Biochemist: The chemical problem here is a surface crowded with acids, with a small group of exposed aromatic rings beside them and a pair of lysines nearby. A binder has to answer the negative charge, cover the rings and avoid setting its own charges against like ones. The target is the DUF1033 domain-containing protein from Nosocomiicoccus ampullae, possibly one domain of it, and the starting design is a 91-residue minibinder.
Target sequence: MYEIVIITADYEGWWLFDEWREDVTLSHTFDNYETMKLKYDQIYKSLEDKYPSIKRGKYNIPAFFSCCEIEYCDDCDDDMQIYHSLVVLKDKKVIEIN
Starting binder sequence: RRSLLRLLLRHLRKFVRRAFRGRRKYVTYRIGRTRFEFYYDDDDNYIYVYIYYDDDDDDDNIVIVRVYIDDDMSPDEVVDVVMEEVLDKLR

Modelled complex:
Amino acid sequence: MYEIVIITADYEGWWLFDEWREDVTLSHTFDNYETMKLKYDQIYKSLEDKYPSIKRGKYNIPAFFSCCEIEYCDDCDDDMQIYHSLVVLKDKKVIEIN
Amino acid sequence: RRSLLRLLLRHLRKFVRRAFRGRRKYVTYRIGRTRFEFYYDDDDNYIYVYIYYDDDDDDDNIVIVRVYIDDDMSPDEVVDVVMEEVLDKLR
Repeated sequence: MYEIVIITADYEGWWLFDEWREDVTLSHTFDNYETMKLKYDQIYKSLEDKYPSIKRGKYNIPAFFSCCEIEYCDDCDDDMQIYHSLVVLKDKKVIEIN
Repeated sequence: RRSLLRLLLRHLRKFVRRAFRGRRKYVTYRIGRTRFEFYYDDDDNYIYVYIYYDDDDDDDNIVIVRVYIDDDMSPDEVVDVVMEEVLDKLR
């Protein structure tokens, strides 16, 4: 079973902190790789069209962002960049997509 | 505990930005019973992270991360490298 999620948080999704599932804003499930990959490419293009900036990290996870989308961090008394990270799982484990 | 690492990432980002502007080259934070120290040695281009776990009558649980900073690294690249080293040490 494949799952595509978007993690929306003040950290890039590749860090996969224990509580990351609480920051999921979109989730789709698929029975096979081919249908998953078609949807992944559609979501990727949609994010690419919406956000001017992209970073990549572990598992080739893209994190999309706009410098205008920030959130104040009380703990550090500073503004934090918000990232939208596109992550794929197989059988509940994060996998790399090329 | 991983909430601790999320907070560490937030503070590390702030520290690196300020250190690269020549402002603060040493800071310390306390989160519960854990203390973090960040230090930028701009003479040798190293960032140090010290993590002190507070045990009664025992201070042996100190994690030290030392990362070389290349002159052409951006602040984001520095944060990523330092954070990866910290996570590797804590595994």

Structural biologist: One caution first: every structure and every outcome we discuss, good, bad or indifferent, is a computed estimate, not a measurement. In the starting model, binder helix 1 lays a row of basic residues along target acids such as Asp10, Glu12 and Asp78. Binder Leu5, Leu9, Met83 and Leu87 cover target Trp15, Phe17 and Tyr11. The starting design is the first parent.

Biochemist: Trial 1 is Arg6Phe, on helix 1. The arginine forms salt bridges with target Asp10, Glu19 and Asp23 and packs against Tyr11 and Phe17. What does a purely aromatic side chain do there?

Structural biologist: It ranks lower than the parent, which stays. Phe6 still covers target Tyr11 and Phe17 and also touches Asp10, while binder Arg2 picks up a salt bridge with Asp23. The likely cost is the positive charge lost among three acids.

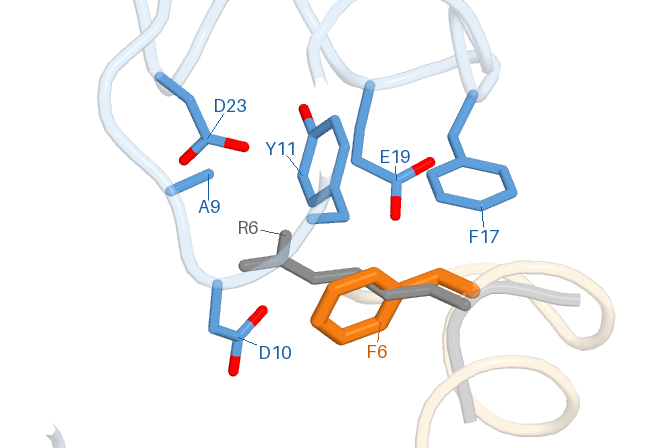
Close-up of Arg6Phe with target Ala9, Asp10, Tyr11, Phe17, Glu19 and Asp23; the old side chain is gray, the new one orange and the target blue. The close-ups each come from a single predicted structure, whose polar contacts are dashed; the text goes by what most predictions agree on, which may be fewer bonds.

Biochemist: Trial 2 combines His11Met/Lys14Asn/Met83Trp. On helix 1, His11 packs on target Cys76, and Lys14 touches Cys76 and Asp78 and hydrogen-bonds to the backbone of Cys76. On helix 2, Met83 packs on Trp15 and Phe17.

Structural biologist: The triple change is predicted to bind much worse, so the parent stands. The model doesn't place this variant reliably, so its new contacts can't be read. Losing the lysine's charge beside acids may contribute, but three changes came together and none can be singled out.

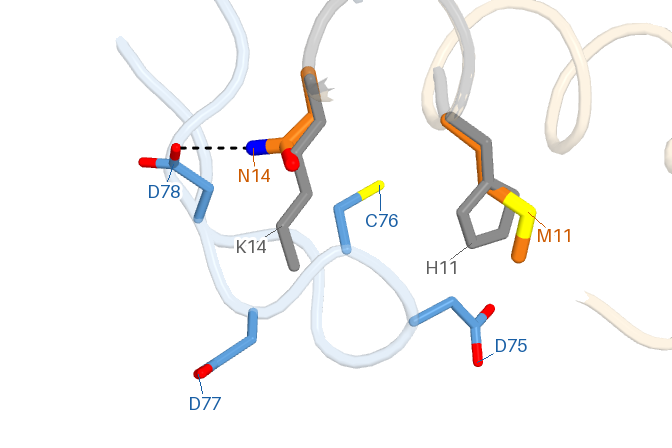
Close-up of His11Met and Lys14Asn with target Asp75, Cys76, Asp77 and Asp78.

Biochemist: Trial 3 is Arg10Lys/Glu84Arg. Arg10, on helix 1, forms salt bridges with target Asp10 and Asp75 and packs on Cys73 and Met80. Glu84, on helix 2, pairs with target Lys58.

Structural biologist: The pair is predicted to be tolerated, with no real difference from the parent, which is kept. Lys10 holds the salt bridge with target Asp10 and packs on Cys76 and Met80. Arg84 gives up Lys58 and only grazes Trp15. Keeping a positive charge at position 10 may help explain the level result.

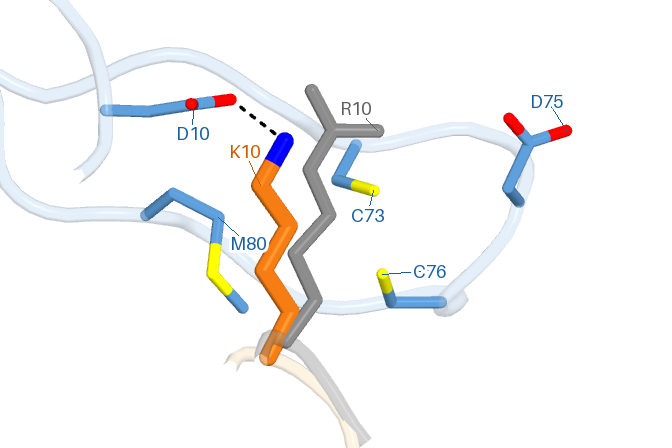
Close-up of Arg10Lys with target Asp10, Cys73, Asp75, Cys76 and Met80.

Biochemist: Trial 4 is Arg2Lys/Leu5Ile/Glu84Leu. Arg2, in the loop before helix 1, forms a salt bridge with target Asp18. Leu5 packs on Phe17, and Glu84 again pairs with Lys58.

Structural biologist: This one is inferior by the score, and the parent is unchanged. Lys2 makes only slight contact with target Glu19 and Asp75, Ile5 still packs on Phe17, and Leu84 trades Lys58 for Trp15. Two salt bridges disappear, a plausible reason, though the changes aren't separated.

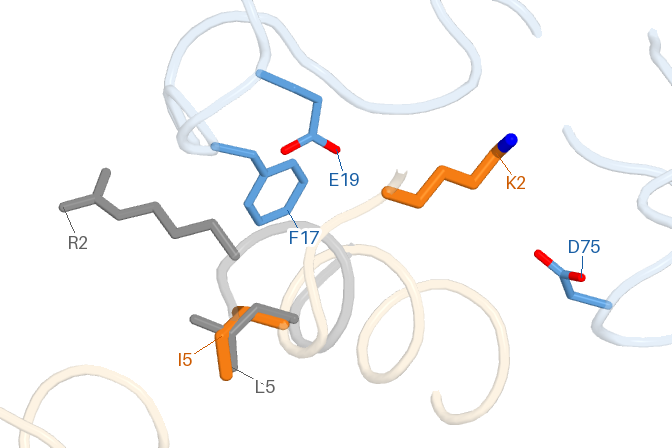
Close-up of Arg2Lys and Leu5Ile with target Phe17, Glu19 and Asp75, the old binder laid onto the new pose.

Biochemist: Trial 5 is Arg17Asn/Asp76Trp. Arg17, on helix 1, forms a salt bridge with target Asp78. Asp76, on helix 2, has only marginal contact with target Lys55.

Structural biologist: Predicted affinity is lower, and the parent remains. The variant's placement is too uncertain to describe new contacts. Asparagine carries no charge to answer Asp78, which may matter, but the tryptophan could be equally responsible.

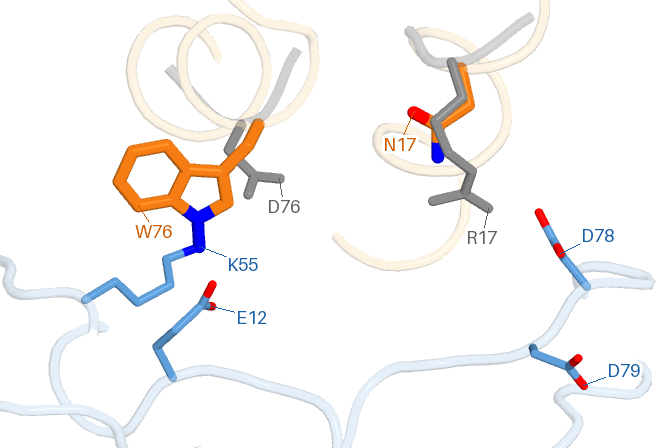
Close-up of Arg17Asn and Asp76Trp with target Glu12, Lys55, Asp78 and Asp79.

Biochemist: Trial 6 is Asp80Ser/Met83Val/Arg91Trp. Asp80, on helix 2, sits near target Glu12, a like charge. Met83 covers Trp15 and Phe17, and Arg91, at the chain's end, has no steady contact.

Structural biologist: The combination is predicted to be damaging, and the parent holds. Again the pose is unreliable. Removing a like-charge approach might have been expected to help, so a shorter side chain over the target's rings is one possible cost, but no change is isolated.

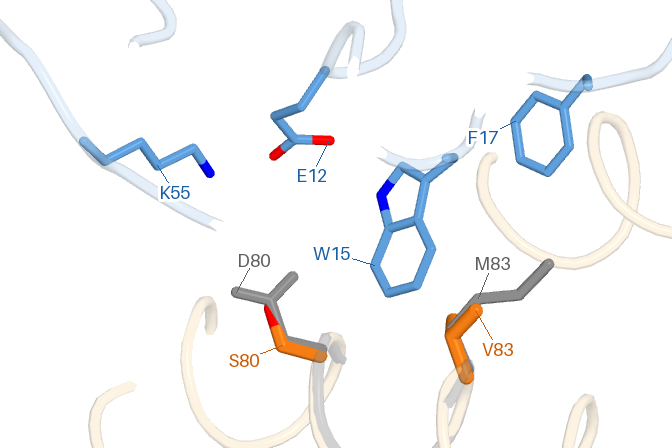
Close-up of Asp80Ser and Met83Val with target Glu12, Trp15, Phe17 and Lys55.

Biochemist: Trial 7 is Arg2Glu/Arg6Ala. Arg2 pairs with target Asp18, while Arg6 pairs with Asp10, Glu19 and Asp23 and packs on Tyr11 and Phe17.

Structural biologist: It ranks far lower, and the parent stays. No dependable pose emerges, so any new contacts remain unknown. The likely reason is electrostatic: two positive charges vanish from an acidic area and a negative one arrives.

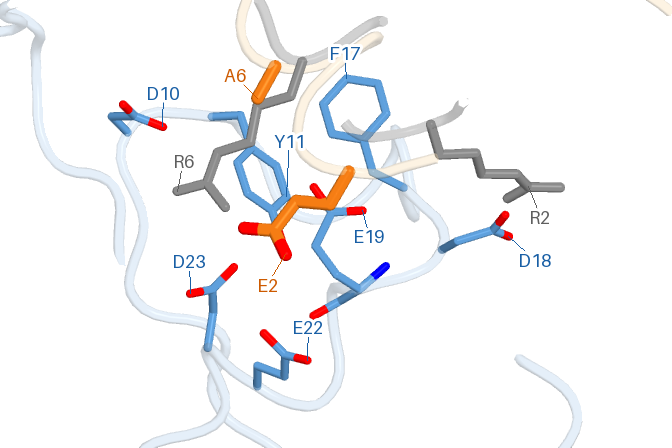
Close-up of Arg2Glu and Arg6Ala with target Asp10, Tyr11, Phe17, Asp18, Glu19, Glu22 and Asp23, the variant laid onto the earlier design's pose.

Biochemist: Trial 8 is Arg66Ala alone. Arg66 lies on strand 4 and has no steady contact with the target.

Structural biologist: The score barely moves, and the parent is kept. Ala66 doesn't touch the target either, which fits a position outside the interface.

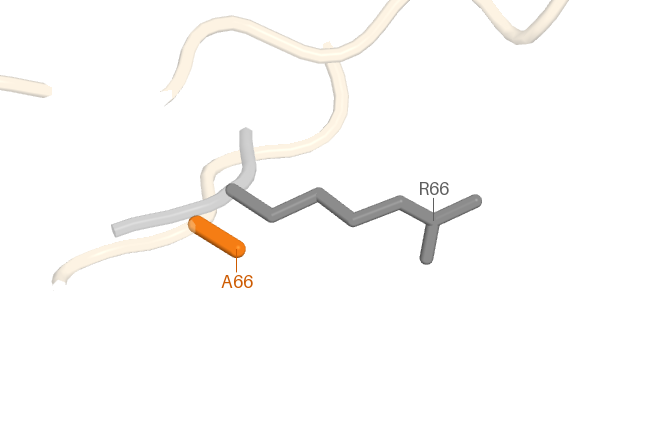
Close-up of Arg66Ala, with no target residue close enough to be drawn.

Biochemist: Trial 9 is Asp58Gly, in a binder loop, also without steady target contact.

Structural biologist: This change is predicted to be neutral, and the parent continues. Gly58 makes no contact. Binder Asp80 no longer sits close to target Glu12, but that small relief brings no visible gain.

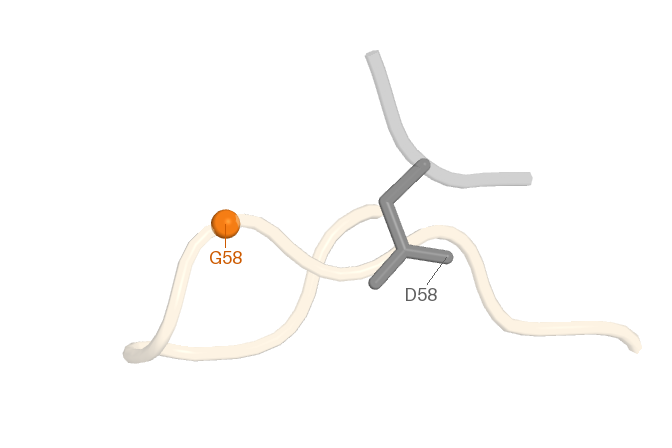
Close-up of Asp58Gly, the old binder laid onto the new pose, with no target residue close enough to be drawn.

Biochemist: Trial 10 is Lys14Ala/Asp70Gly. Lys14 packs on target Cys76 and Asp78 and hydrogen-bonds to the backbone of Cys76. Asp70 is in a loop away from the target.

Structural biologist: The pair is predicted to bind better and becomes the new parent. Ala14 keeps only the contact with target Asp78. Nearby, binder Arg17 now packs on Asp78 and hydrogen-bonds to the backbone of Asp79, and His11 touches Asp75. The smaller side chain may leave its neighbors more room, though Asp70Gly could share the credit.

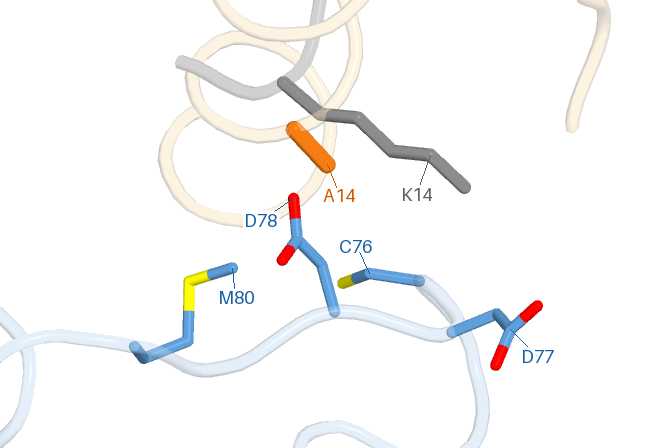
Close-up of Lys14Ala with target Cys76, Asp77, Asp78 and Met80.

Biochemist: From that parent, trial 11 is Leu9Glu/Met83Ala. Leu9, on helix 1, packs on target Tyr11, Trp15 and Phe17, and Met83 covers the last two from helix 2.

Structural biologist: Predicted affinity is much lower, so the trial 10 design remains the parent. The pose can't be trusted in detail. An acid facing aromatic rings and other acids, beside a trimmed Met83, offers an easy explanation, but the two changes aren't separated.

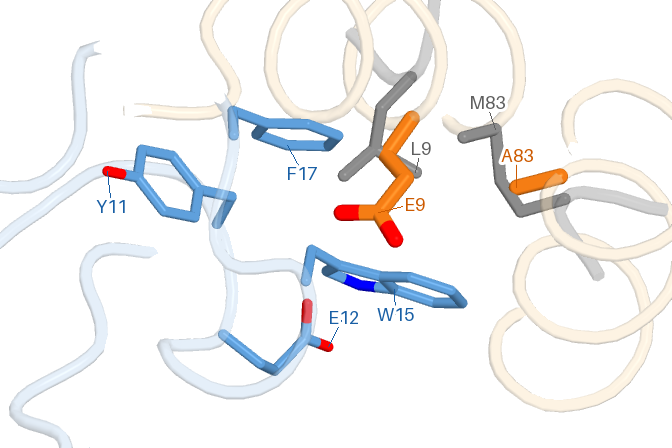
Close-up of Leu9Glu and Met83Ala with target Tyr11, Glu12, Trp15 and Phe17, the variant laid onto the earlier design's pose.

Biochemist: Trial 12 is Arg2Val/Ala14Pro. In this parent Arg2 only grazes target Glu19, and Ala14 packs on Asp78.

Structural biologist: It comes out level, and the parent stays. Val2 and Pro14 keep those same contacts. Binder Ser3 and Arg6 both engage Glu19, while Arg17 and Arg18 lose contacts with the target strand. Proline usually disfavors the middle of a helix, and the contacts don't explain why it is tolerated here.

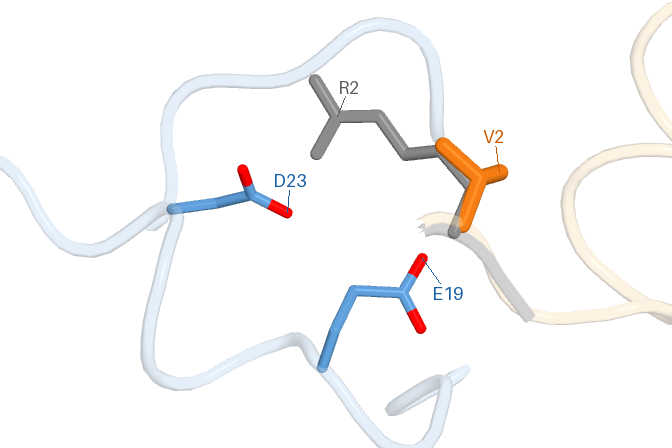
Close-up of Arg2Val with target Glu19 and Asp23.

Biochemist: Trial 13 is Arg10Ala alone. Arg10 forms a salt bridge with target Asp10 and packs on Asp10, Cys73 and Met80.

Structural biologist: The score is essentially the same, and the parent is retained. Ala10 touches only target Met80. Binder Arg2 takes up a salt bridge with Asp10, and Arg6 gains one with Glu19, so neighboring arginines may compensate for the lost charge.

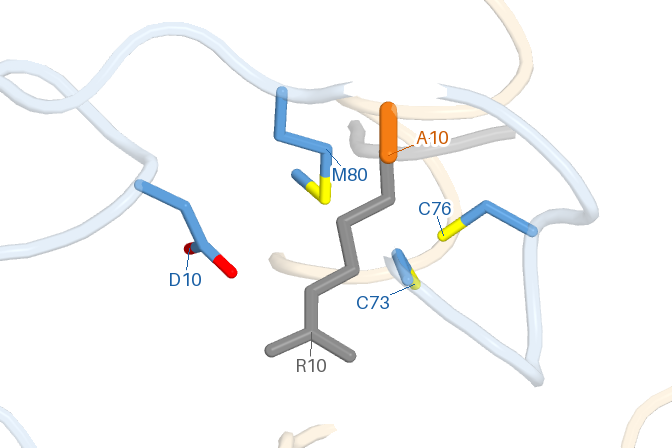
Close-up of Arg10Ala with target Asp10, Cys73, Cys76 and Met80.

Biochemist: Trial 14 is Arg2Ser/Leu9His/Ala14Arg. Arg2 grazes Glu19, Leu9 packs on Tyr11, Trp15 and Phe17, and Ala14 on Asp78.

Structural biologist: The triple change ranks lower, leaving the parent in place. His9 loses target Trp15. Arg14 regains Cys76, including a hydrogen bond to its backbone, but binder Arg17 and His11 lose contacts they have in the parent. Poorer cover of Trp15 or crowding around position 14 could be to blame; the trial can't say which.

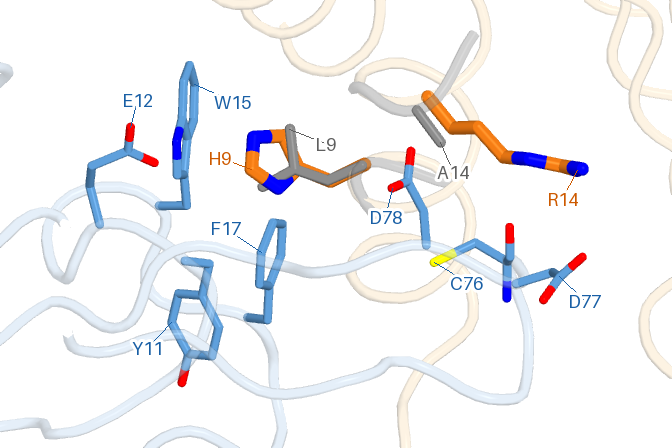
Close-up of Leu9His and Ala14Arg with target Tyr11, Glu12, Trp15, Phe17, Cys76, Asp77 and Asp78.

Biochemist: Trial 15 is Arg2Leu/Ala14Ser/Arg21Gly. Arg2 and Ala14 have the contacts just described, and Arg21, farther along helix 1, has no steady one.

Structural biologist: The set is predicted to be tolerated, neither gaining nor losing, and the parent stays. Leu2 still only grazes Glu19, and Ser14 adds a hydrogen bond to target Asp78. Serine is nearly as small as alanine, which may be why little changes.

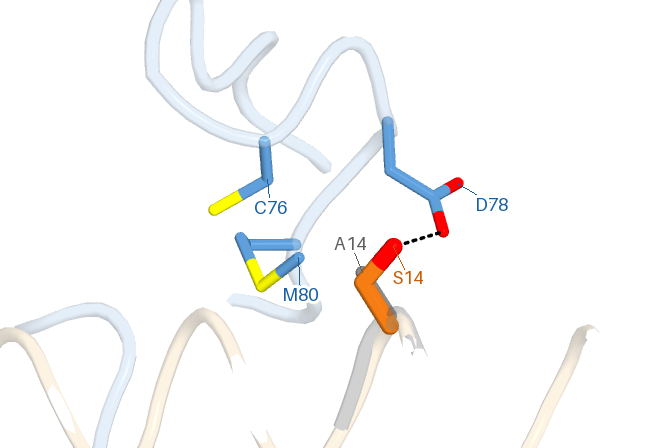
Close-up of Ala14Ser with target Cys76, Asp78 and Met80.

Biochemist: Trial 16 is Arg6Trp. In this parent Arg6 forms salt bridges with target Asp10 and Asp23 and packs on Tyr11 and Phe17.

Structural biologist: There is no meaningful shift, so the parent is unchanged. Trp6 hydrogen-bonds to Asp10 and covers Tyr11 and Phe17, but binder Arg10 loses Met80 and binder Met83 loses Phe17. Aromatic contact plus one polar link may roughly offset the missing charge.

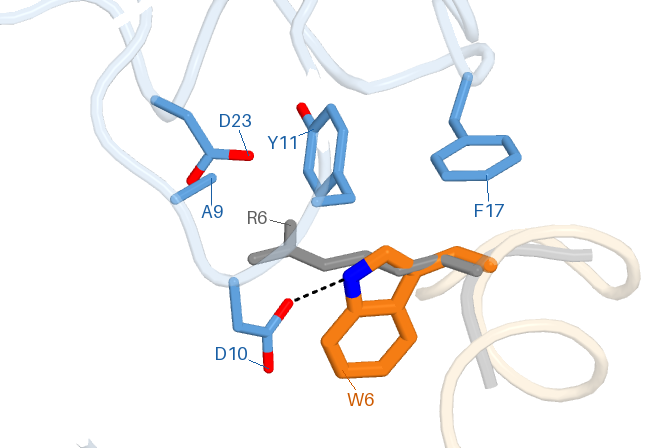
Close-up of Arg6Trp with target Ala9, Asp10, Tyr11, Phe17 and Asp23.

Biochemist: Trial 17 is Arg6His, replacing the same arginine and its same contacts.

Structural biologist: This change is predicted to be advantageous, and the design becomes the new parent. His6 hydrogen-bonds to target Asp10 and Glu19 and packs on Tyr11 and Phe17. Binder Ser3 also hydrogen-bonds to Glu19, though Arg10 and Met83 lose the same contacts as in the tryptophan trial. Histidine probably suits the spot because it is both polar and aromatic, and it reaches two acids where tryptophan reaches one.

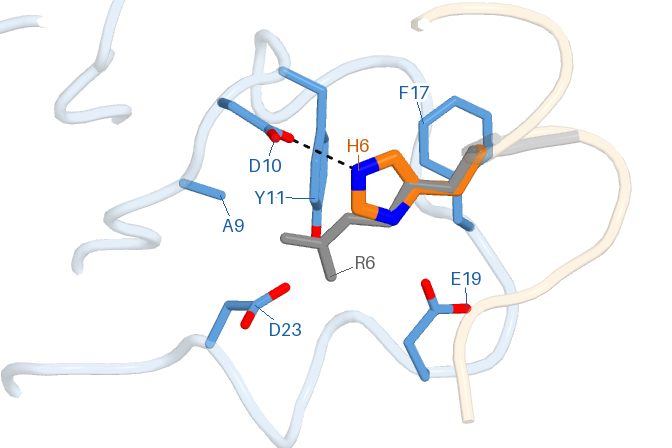
Close-up of Arg6His with target Ala9, Asp10, Tyr11, Phe17, Glu19 and Asp23.

Biochemist: Trial 18, from the His6 parent, is Arg2Lys/Ala14Tyr/Arg18Leu. Arg2 grazes Glu19, Ala14 packs on Asp78, and Arg18, on helix 1, hydrogen-bonds to the backbone of target Cys76 and Asp77.

Structural biologist: It is predicted to bind worse, and the His6 parent stays. Tyr14 packs on Cys76 and Asp78, but Leu18 has no steady contact and Arg17 loses its packing on Asp78. Leucine's side chain cannot hydrogen-bond, a likely part of the cost, though the bulky tyrosine may share it.

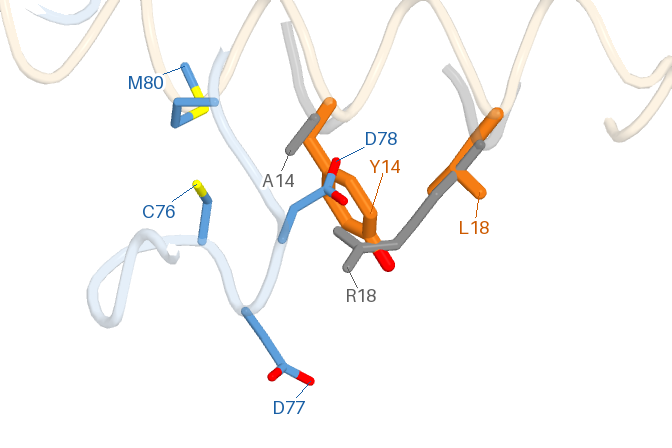
Close-up of Ala14Tyr and Arg18Leu with target Cys76, Asp77, Asp78 and Met80.

Biochemist: Trial 19 is Leu9Tyr/Arg18Lys/Tyr29Lys. Leu9 packs on target Tyr11, Trp15 and Phe17, Arg18 holds those backbone hydrogen bonds, and Tyr29, on strand 1, has no steady contact.

Structural biologist: The triple change is superior by the score and replaces the parent. Tyr9 keeps all three aromatic neighbors and adds a hydrogen bond to target Glu12. Lys18 preserves the backbone hydrogen bonds, and Lys29 forms a new salt bridge with Asp75. The added polar and charged contacts are a reasonable explanation, but the credit can't be divided.

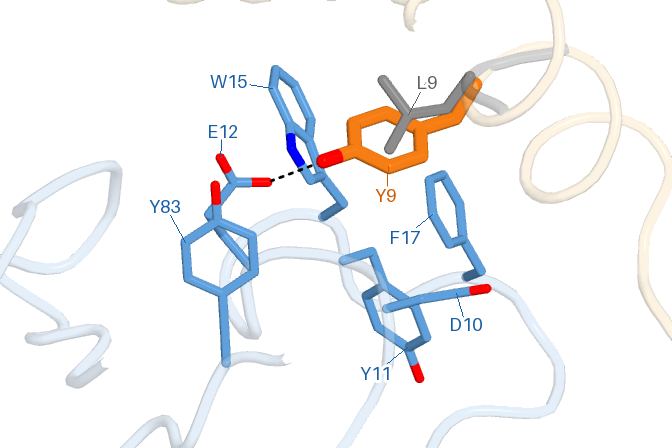
Close-up of Leu9Tyr with target Asp10, Tyr11, Glu12, Trp15, Phe17 and Tyr83.

Biochemist: That was the last trial. Which design ends up best?

Structural biologist: The trial 19 design. It carries Arg6His, Leu9Tyr, Lys14Ala, Arg18Lys, Tyr29Lys and Asp70Gly, and it ranks far higher than the start. Whether it really binds is unknown.
Final binder sequence: RRSLLHLLYRHLRAFVRKAFRGRRKYVTKRIGRTRFEFYYDDDDNYIYVYIYYDDDDDDDNIVIVRVYIGDDMSPDEVVDVVMEEVLDKLR

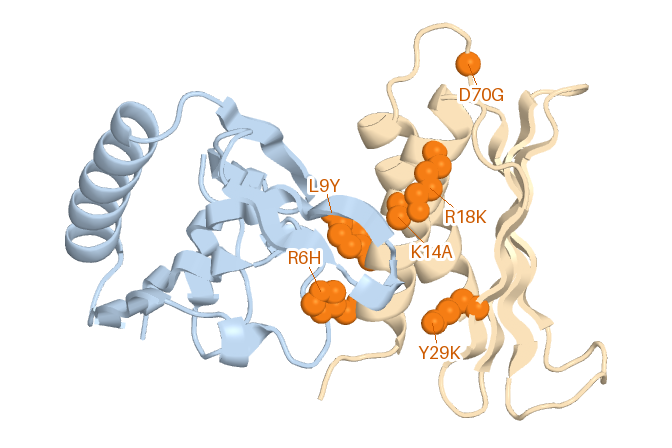
The whole final complex, with the target pale blue, the binder pale orange and the side chains that differ from the start as orange spheres.

Biochemist: So what does this target want from a binder?

Structural biologist: The predictions favor a helix that is basic toward the acids and aromatic or greasy toward the rings. Position 6 is the clearest case, because phenylalanine, tryptophan and histidine were each tried there alone. It wants a side chain that packs on target Tyr11 and Phe17 while answering Asp10 and Glu19, and histidine does that best. Position 9 should cover Tyr11, Trp15 and Phe17; tyrosine does so and also reaches Glu12, though it was tried only alongside other changes.

Biochemist: And the rest of the helix?

Structural biologist: Position 14 seems to prefer something small: alanine arrives with a gain and serine is tolerated, while the sets containing arginine or tyrosine fall behind. Position 18 appears to want a long basic residue that can reach the backbone of Cys76 and Asp77. A lysine at position 29 can pair with Asp75, and Arg17 is worth keeping opposite Asp78. Position 10 is forgiving, since even alanine holds level.

Biochemist: What should a designer avoid?

Structural biologist: Mainly, placing acids where the binder faces target acids or rings; both sets that do so, with glutamate at position 2 or 9, fall far behind. Position 2 otherwise accepts valine or leucine in sets that hold level. Replacing Met83 also looks risky, since every set that does so loses ground, but it was never changed alone. Glu84 can pair with Lys58, yet one set without it holds level, so that contact looks helpful rather than essential.